# Editing a nanobody against a LysR-type helix-turn-helix domain

The target is an HTH lysR-type domain-containing protein from Actinomycetes: MSLTALRVFRAVAEQGTFTTAAASLGYTQSAVSRQIAAIERVAGAELLERRRDGVRLTAAGRVVMRCAAVVLDEIDATARELSGLPGEAGTVRLG

The starting nanobody, numbered sequentially along its chain: EVQLVESGGGLVQAGGSLRLSCVASGITFPIDYIAWYRQPPGNERDWVATISRRRTRYADSVKGRFTVSRDNAKNTLYLQMNSLEPEDTATYYCWDIFNDIWGQGTLVTVSS

Computed backbone of the complex, before any changes:
Amino acid sequence: MSLTALRVFRAVAEQGTFTTAAASLGYTQSAVSRQIAAIERVAGAELLERRRDGVRLTAAGRVVMRCAAVVLDEIDATARELSGLPGEAGTVRLG
Amino acid sequence: EVQLVESGGGLVQAGGSLRLSCVASGITFPIDYIAWYRQPPGNERDWVATISRRRTRYADSVKGRFTVSRDNAKNTLYLQMNSLEPEDTATYYCWDIFNDIWGQGTLVTVSS
């Protein structure tokens, strides 16, 4: 399970459509779909269900979303902390 | 039982400012992951911003104009909206995504 897949999943869950998530991340819709399929394969369950007005989280999706929220917050916080260290000038990337 | 109640909506001139509140009652402690959404008249619901435990994230359309903050003592989330435009006209909701709980919404109308 990659950080990219978690970021894509969060974007889809929050934005409600694959199209808006793809646009916000600078990905194609097919790339977004591929990342969702990958995280669903790891989870062993569908995490999103199609609705007339977009997608919403399944019960399994809410479990994974809680995990994704914590993990991504901690990774982002670590990256910010690293960028604040003396002698560091560039962007720090984790993952 | 958890409830979310939005307030602070109203009519405002383009270029103006407005501050919305989302009060959580019957609270699940702490308020760790709440999002603001908006639904323009006749359109789909759009994500606006999310406050999580350690950060706030914003949709590109509102970045630099809207700010989310919280007052944990009051279990209240705020949305400060500046430089409002007519396309910001919508009913604004807060959403607890983990519990799938929505507020009833507060209407914001931005006139030109």
């Amino acid at each position: 399970m990659s950080l990219t897949a978690l970021r894509v999943f969060r974007a889809v869950a929050e934005q409600g459509t694959f199209t808006t998530a793809a646009a916000s991340l600078g990905y194609t819709q097919s790339a977004v779909s591929r990342q969702i399929a990958a995280i669903e394969r790891v989870a062993g369950a569908e995490l999103l269900e199609r609705r007339r007005d977009g997608v919403r989280l399944t019960a399994a999706g809410r479990v994974v979303m809680r995990c994704a929220a914590v993990v991504l917050d901690e990774i982002d916080a670590t990256a910010r902390e690293l960028s604040g260290l003396p002698g560091e000038a560039g962007t720090v990337r984790l993952g | 039982e958890v409830q979310l109640v939005e307030s602070g909506g109203g009519l405002v001139q383009a270029g103006g400012s407005l501050r919305l509140s989302c009060v959580a009652s019957g609270i699940t402690f702490p308020i760790d992951y709440i999002a603001w959404y908006r639904q323009p008249p006749g359109n789909e619901r759009d994500w606006v911003a999310t406050i999580s435990r350690r950060r706030t994230r914003y949709a590109d359309s509102v970045k630099g104009r809207f700010t989310v903050s919280r007052d944990n003592a009051k279990n209240t989330l705020y949305l400060q909206m500046n430089s409002l435009e007519p396309e910001d006209t919508a009913t604004y909701y807060c959403w607890d995504i983990f519990n799938d709980i929505w507020g009833q919404g507060t209407l914001v109308t931005v006139s030109s």

Every structure and binding change here comes from a computational model, and none has been measured.

## Step 1: R57W

For the R57W variant, the interface is predicted to be much weaker. The nanobody's Arg57, in CDR2, forms a salt bridge with the target's Glu14 while lying against the target's Arg10. With tryptophan there, the model cannot settle on a binding pose. Losing the charge pair is a likely cause, though the bulky ring may also fit poorly. The starting design stays as the template, the best design so far.

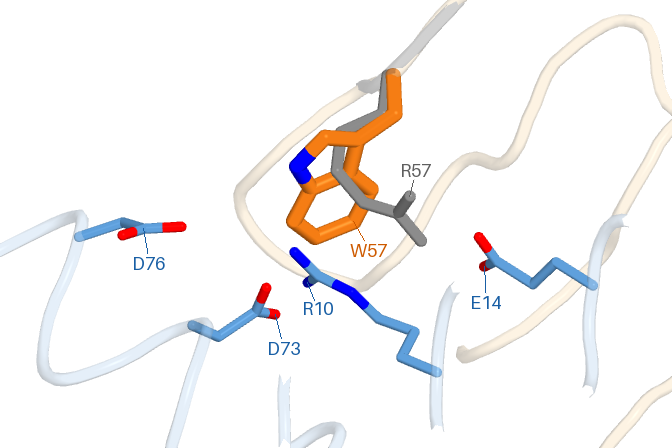
R57W laid onto the earlier pose, with the old side chain in gray, the new one in orange, and target residues Arg10, Glu14, Asp73 and Asp76 in blue. Here and below, any dashes link polar atoms that lie close in one sampled model; the discussion ignores those that don't recur across predictions.

## Step 2: R54N

The R54N swap does essentially nothing to predicted binding. Arg54, in CDR2, rests against the target's Asp73, Glu74 and Ala77, forming a salt bridge with Glu74 and a backbone hydrogen bond to Asp73. The shorter asparagine gives up Glu74 and Ala77 but still touches Asp73 and hydrogen-bonds to its backbone. The Glu74 salt bridge therefore looks dispensable. With no gain, the template keeps Arg54.

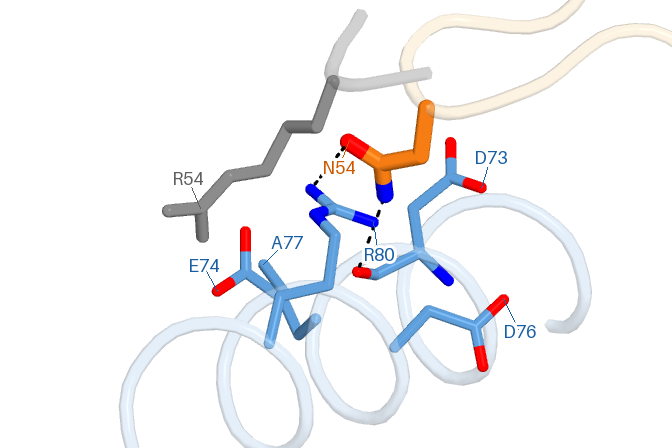
R54N with target residues Asp73, Glu74, Asp76, Ala77 and Arg80.

## Step 3: Y33S

The model flags Y33S as a possible affinity loss. In CDR1, Tyr33 hydrogen-bonds to the target's Glu14 and lays its ring against Met65 and Ala69. The serine variant has no reliable pose. Serine has a hydroxyl too, but is probably too short to deliver it to the same place or cover that nonpolar patch. Tyr33 stays.

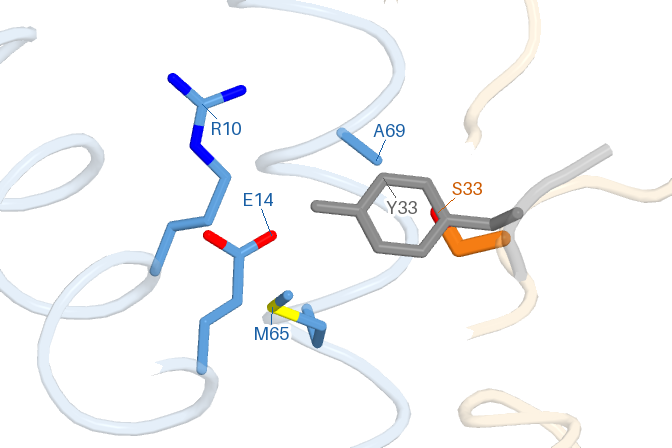
Y33S with target residues Arg10, Glu14, Met65 and Ala69.

## Step 4: D100R

Predicted binding with D100R worsens sharply. The nanobody's Asp100, in CDR3, forms salt bridges with the target's Arg56 and Arg62. The swap puts a long, positive side chain beside those positive residues, and no dependable pose emerges. Repulsion is a plausible explanation, so the result need not mean that the original salt bridges are essential. The swap is dropped.

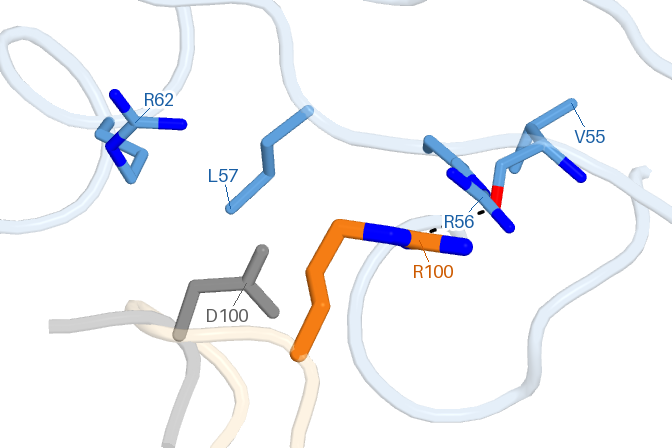
D100R with target residues Val55, Arg56, Leu57 and Arg62.

## Step 5: T50L

The T50L variant is expected to bind far more weakly. Thr50, in CDR2, is another hydrogen-bond partner of the target's Glu14. Leucine is larger and has no hydroxyl, and the model cannot place this variant with confidence. It may crowd the glutamate while leaving its charge less well satisfied. The template keeps threonine.

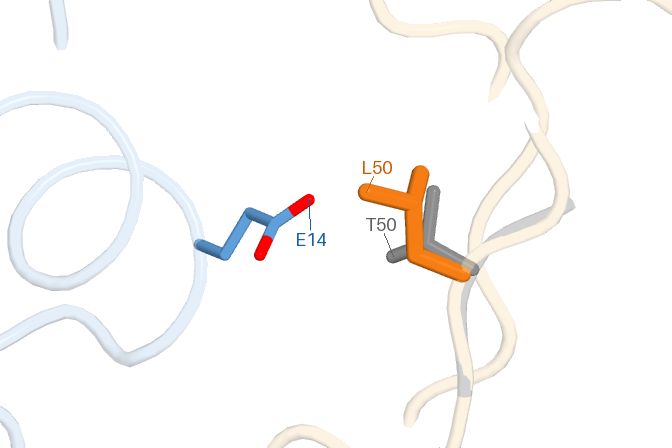
T50L laid onto the earlier pose, with the target's Glu14.

## Step 6: D100P

Relative to the template, D100P leaves predicted binding about the same. Proline loses the aspartate's salt bridges to the target's Arg56 and Arg62 and makes no lasting contact of its own. Those bridges apparently contribute little, which suggests that the trouble in step 4 came from adding arginine more than from removing aspartate. Asp100 is retained.

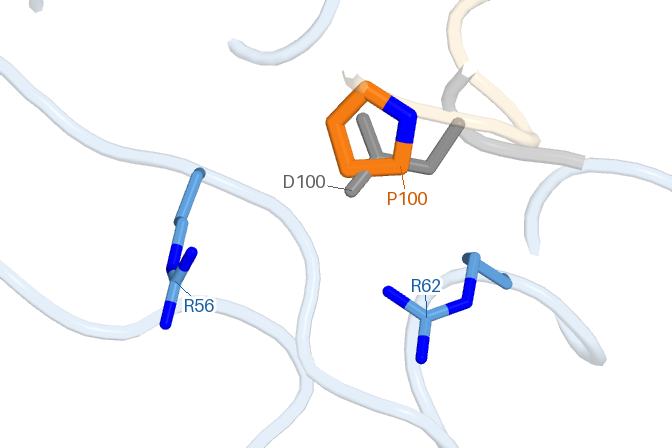
D100P with target residues Arg56 and Arg62.

## Step 7: I97Y

I97Y registers as a possible affinity gain. Ile97, in CDR3, only grazes the target's Leu57 and Arg62, whereas tyrosine settles against Met65, Arg66 and Ala69.

The pose shifts as well. The nanobody's Tyr33 leaves Glu14 and Met65, meets Val70 and hydrogen-bonds to Asp73, while its Tyr37 loses a hydrogen bond to the Glu14 backbone. The larger ring's fit against the helix may outweigh those losses, though the whole rearrangement could contribute. This variant becomes the template.

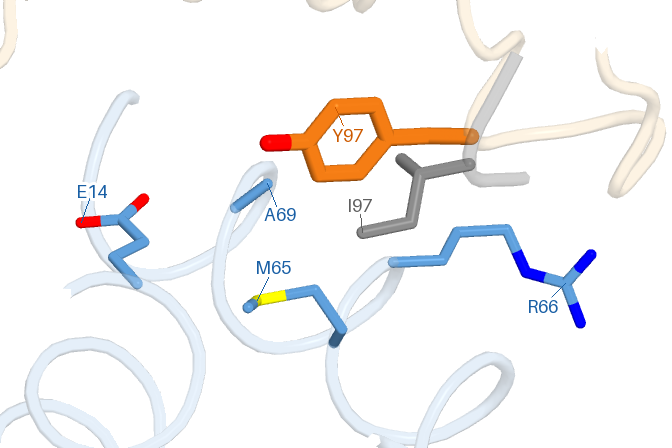
I97Y, with the old binder laid onto the new pose, near target residues Glu14, Met65, Arg66 and Ala69.

## Step 8: D32G, R55Q and Y97I

With D32G, R55Q and Y97I together, computed binding improves. Position 32, in CDR1, has no stable target contact before or after. In CDR2, Arg55 had salt bridges to the target's Asp73 and Asp76 but sat near the like-charged Arg10 and Arg80. Glutamine hydrogen-bonds to the same aspartates, plausibly without that repulsion.

Restoring Ile97 gives up the tyrosine's packing, and the pose shifts again, returning Tyr33 to Glu14 and Met65. No single swap can take the credit. The new template is the starting sequence plus D32G and R55Q.

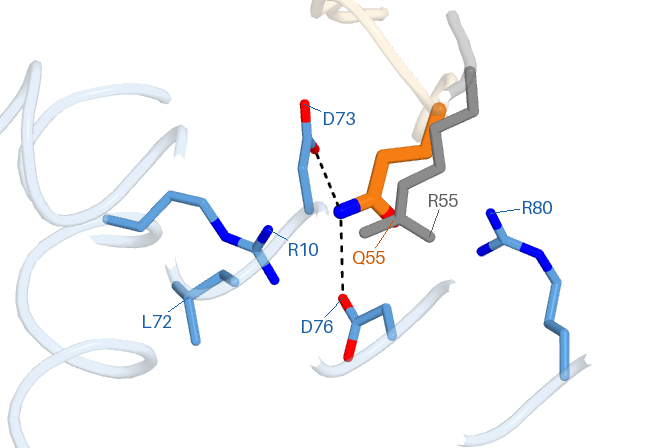
R55Q with target residues Arg10, Leu72, Asp73, Asp76 and Arg80.

## Step 9: Y33F

For the Y33F variant, the modelled interface is far weaker, and the pose becomes uncertain. Phenylalanine keeps the ring that lay against the target's Glu14, Met65 and Ala69, and lacks only the hydroxyl that bonded to Glu14. Together with the serine result, this suggests that the position needs both parts of tyrosine: a ring for packing and reach, and a hydroxyl for an acidic partner. The template is unchanged.

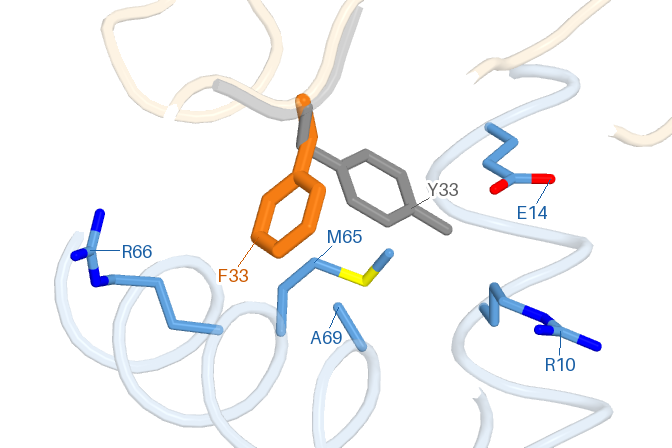
Y33F laid onto the earlier pose, with target residues Arg10, Glu14, Met65, Arg66 and Ala69.

## Step 10: R57V

What R57V does to predicted binding is reduce it severely. Valine is short and neutral, so it cannot reproduce the nanobody arginine's salt bridge to the target's Glu14, and no convincing pose is found. Since a small hydrophobic residue fails as a large one did, lost charge and reach explain the results better than crowding alone. Arg57 stays.

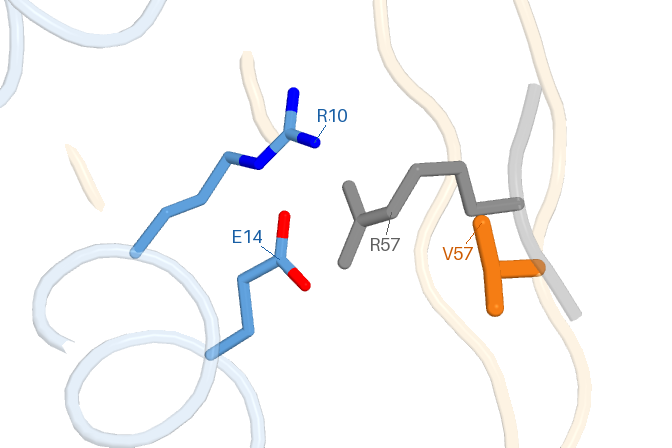
R57V with target residues Arg10 and Glu14.

## Step 11: Y33Q, Q55K and R57E

The combination of Y33Q, Q55K and R57E is flagged for a large possible loss of affinity. The model finds no trustworthy pose. Gln33 lacks the ring that covered the target's Met65 and Ala69, Lys55 brings positive charge back near Arg10 and Arg80, and Glu57 reverses the charge facing Glu14. Any of these could hurt, and their effects cannot be separated. None is carried forward.

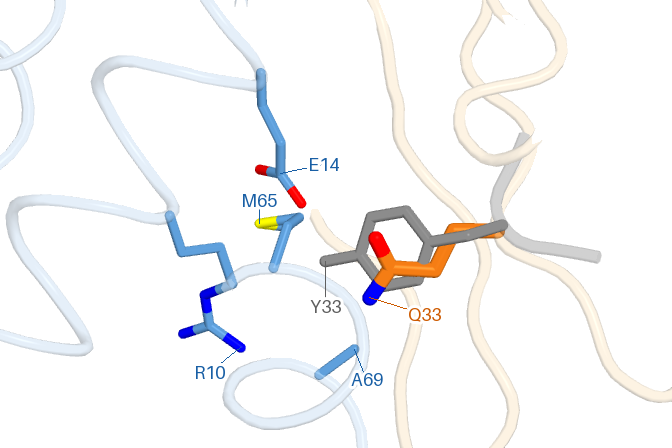
Y33Q laid onto the earlier pose, with target residues Arg10, Glu14, Met65 and Ala69.

## Step 12: S52R, W95F and D100W

Binding with S52R, W95F and D100W is predicted to fall steeply. In the template, CDR2's Ser52 hydrogen-bonds to the target's Asp73. In CDR3, Trp95 only brushes Ala13 and Glu14, and Asp100 now hardly reaches Arg62. Arginine might be too long for the serine's spot, or the aromatic swaps might disturb CDR3, but without a reliable pose the cause remains open. All three are discarded.

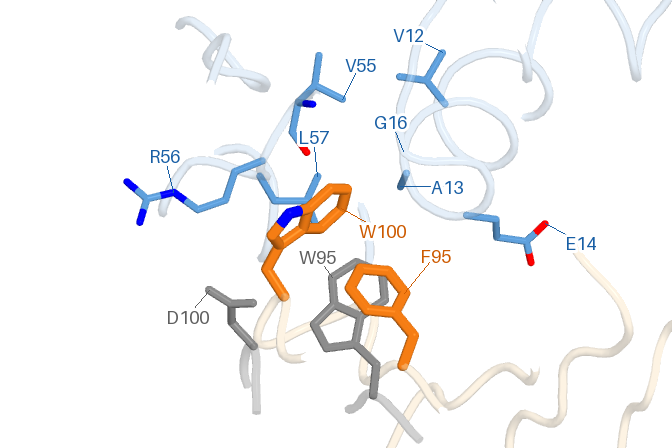
D100W and W95F with target residues Val12, Ala13, Glu14, Gly16, Val55, Arg56 and Leu57.

## Step 13: Y33S, Q55R and F98E

The variant carrying Y33S, Q55R and F98E is expected to bind much worse. Ser33 loses the target's Glu14 and Met65 and scarcely reaches Ala69. Arg55 forms a salt bridge with Asp76 but lacks the glutamine's bond to Asp73. In CDR3, Phe98 covered Met65, Arg66 and Ala69, while glutamate touches only Arg66.

Elsewhere the nanobody's Ile97 picks up Met65, but its Trp47, Thr50 and Arg53 lose contacts with Gln15, Glu14 and Asp73, respectively. Stripping both rings from the nonpolar patch is a plausible cause, though no swap is isolated here. The template stands.

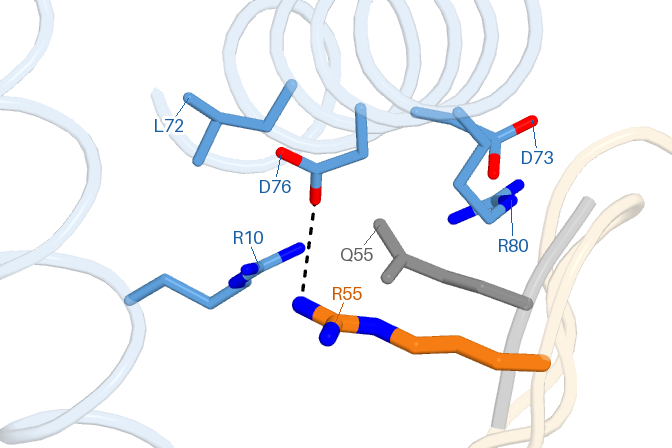
Q55R with target residues Arg10, Leu72, Asp73, Asp76 and Arg80.

## Step 14: T50K, R57N and D100W

Together, T50K, R57N and D100W greatly reduce predicted binding and leave the pose unresolved. Lysine could pair with the target's Glu14 in principle, but may not fit where the compact Thr50 touched it. Asn57 cannot keep the salt bridge to Glu14, and Trp100 adds bulk near Arg62. The result fits the earlier sensitivity at nanobody positions 50 and 57 without showing which swap is responsible. The set is dropped.

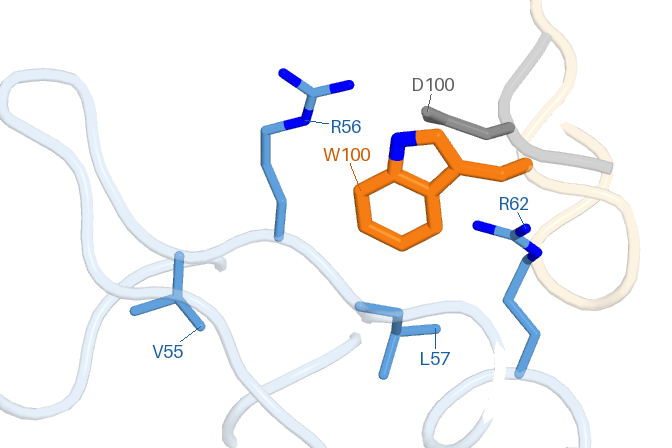
D100W with target residues Val55, Arg56, Leu57 and Arg62.

## Step 15: F98L

The model marks F98L as a possible gain in affinity. Phe98 lies against the target's Met65, Arg66 and Ala69, and leucine keeps Met65 and Arg66 while letting go of Ala69. The contacts alone do not explain the improvement. A smaller, nonaromatic hydrophobic side chain may simply sit more comfortably on this helix. Leu98 joins the template.

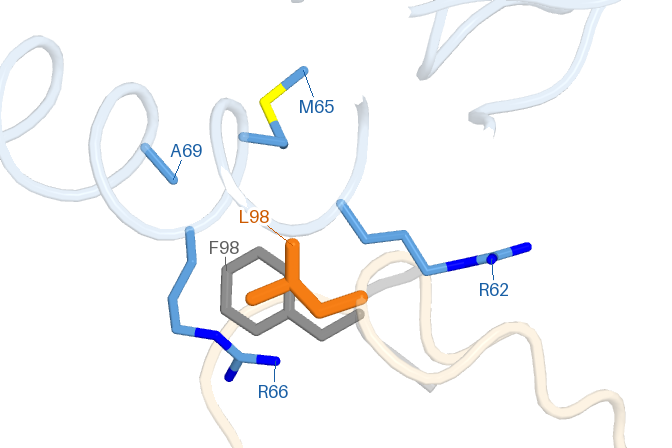
F98L with target residues Arg62, Met65, Arg66 and Ala69.

## Step 16: Y33R

Computed binding with Y33R worsens greatly. An arginine might seem a good partner for the target's Glu14, but here it only skims Arg66. Tyrosine's hydrogen bond to Glu14 and its packing against Met65 and Ala69 are gone. Positive charge is apparently no substitute for a hydroxyl held in place by a ring. Tyr33 remains.

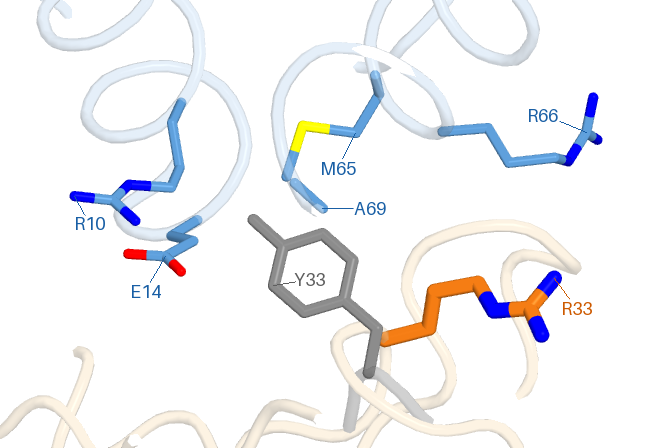
Y33R with target residues Arg10, Glu14, Met65, Arg66 and Ala69.

## Step 17: R57E

For the R57E variant, the interface is predicted to be much poorer, with no well-defined pose. Glutamate could in principle attract the target's Arg10, but it replaces the salt bridge to Glu14 with a like-charge pairing. As with tryptophan and valine, the lost Glu14 partnership is the likely problem. The template keeps Arg57.

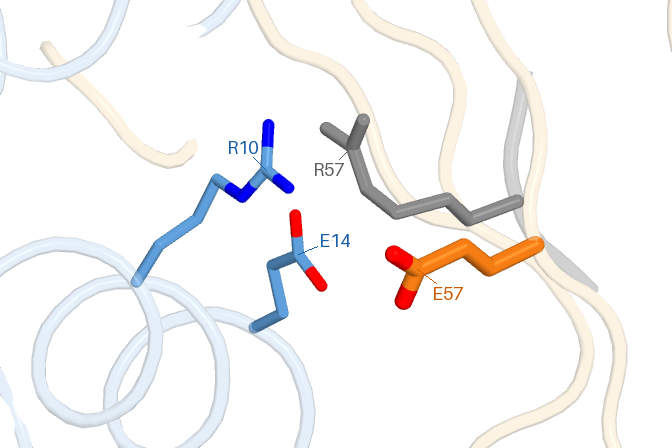
R57E with target residues Arg10 and Glu14.

## The resulting design

The best design is the step 15 template, carrying D32G, R55Q and F98L. It is predicted to bind far better than the start, and its interface is modelled with confidence.

Its sequence is: EVQLVESGGGLVQAGGSLRLSCVASGITFPIGYIAWYRQPPGNERDWVATISRRQTRYADSVKGRFTVSRDNAKNTLYLQMNSLEPEDTATYYCWDILNDIWGQGTLVTVSS

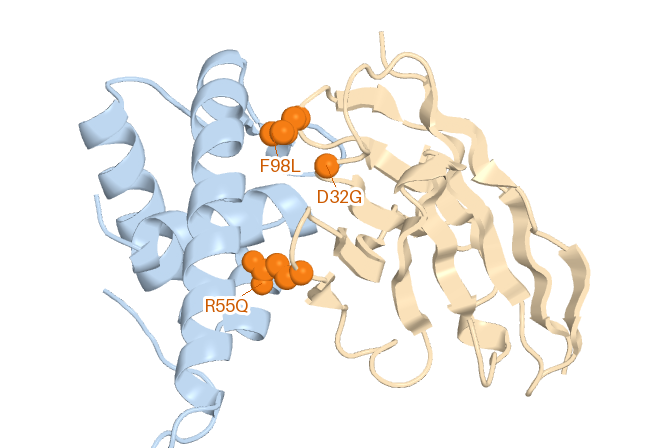
The whole final complex, with the target in pale blue, the binder in pale orange, and side chains that differ from the start as orange spheres.

## What this target wants

Above all, the predictions favor keeping the nanobody residues around the target's Glu14: tyrosine at 33, a small hydroxyl-bearing threonine at 50 and arginine at 57, even though that arginine sits near the target's Arg10. Every replacement tried at these positions lowered predicted binding. The framework adds Tyr37, which hydrogen-bonds to the backbone of Glu14 and Gln15, and Trp47, which lies against both. Neither was varied.

On the target's Met65, Arg66 and Ala69, the predictions favor hydrophobic cover from the nanobody's Tyr33 and position 98, where leucine does better than phenylalanine. Tyrosine at 97 also helped, in a shifted pose, but is absent from the best design.

Around the target's Asp73 and Asp76, the favored design relies on hydrogen bonds from Ser52, Gln55 and the backbones of Arg53 and Arg54. Neutral glutamine at 55 appears to suit this mix of acids and nearby arginines, although it arrived with other swaps. The salt bridges from nanobody positions 54 and 100 seem optional.

The predictions argue against removing either the ring or the hydroxyl of Tyr33, putting a larger nonpolar side chain at 50, neutralizing or reversing the charge at 57, and placing arginine at 100, beside the target's Arg56 and Arg62.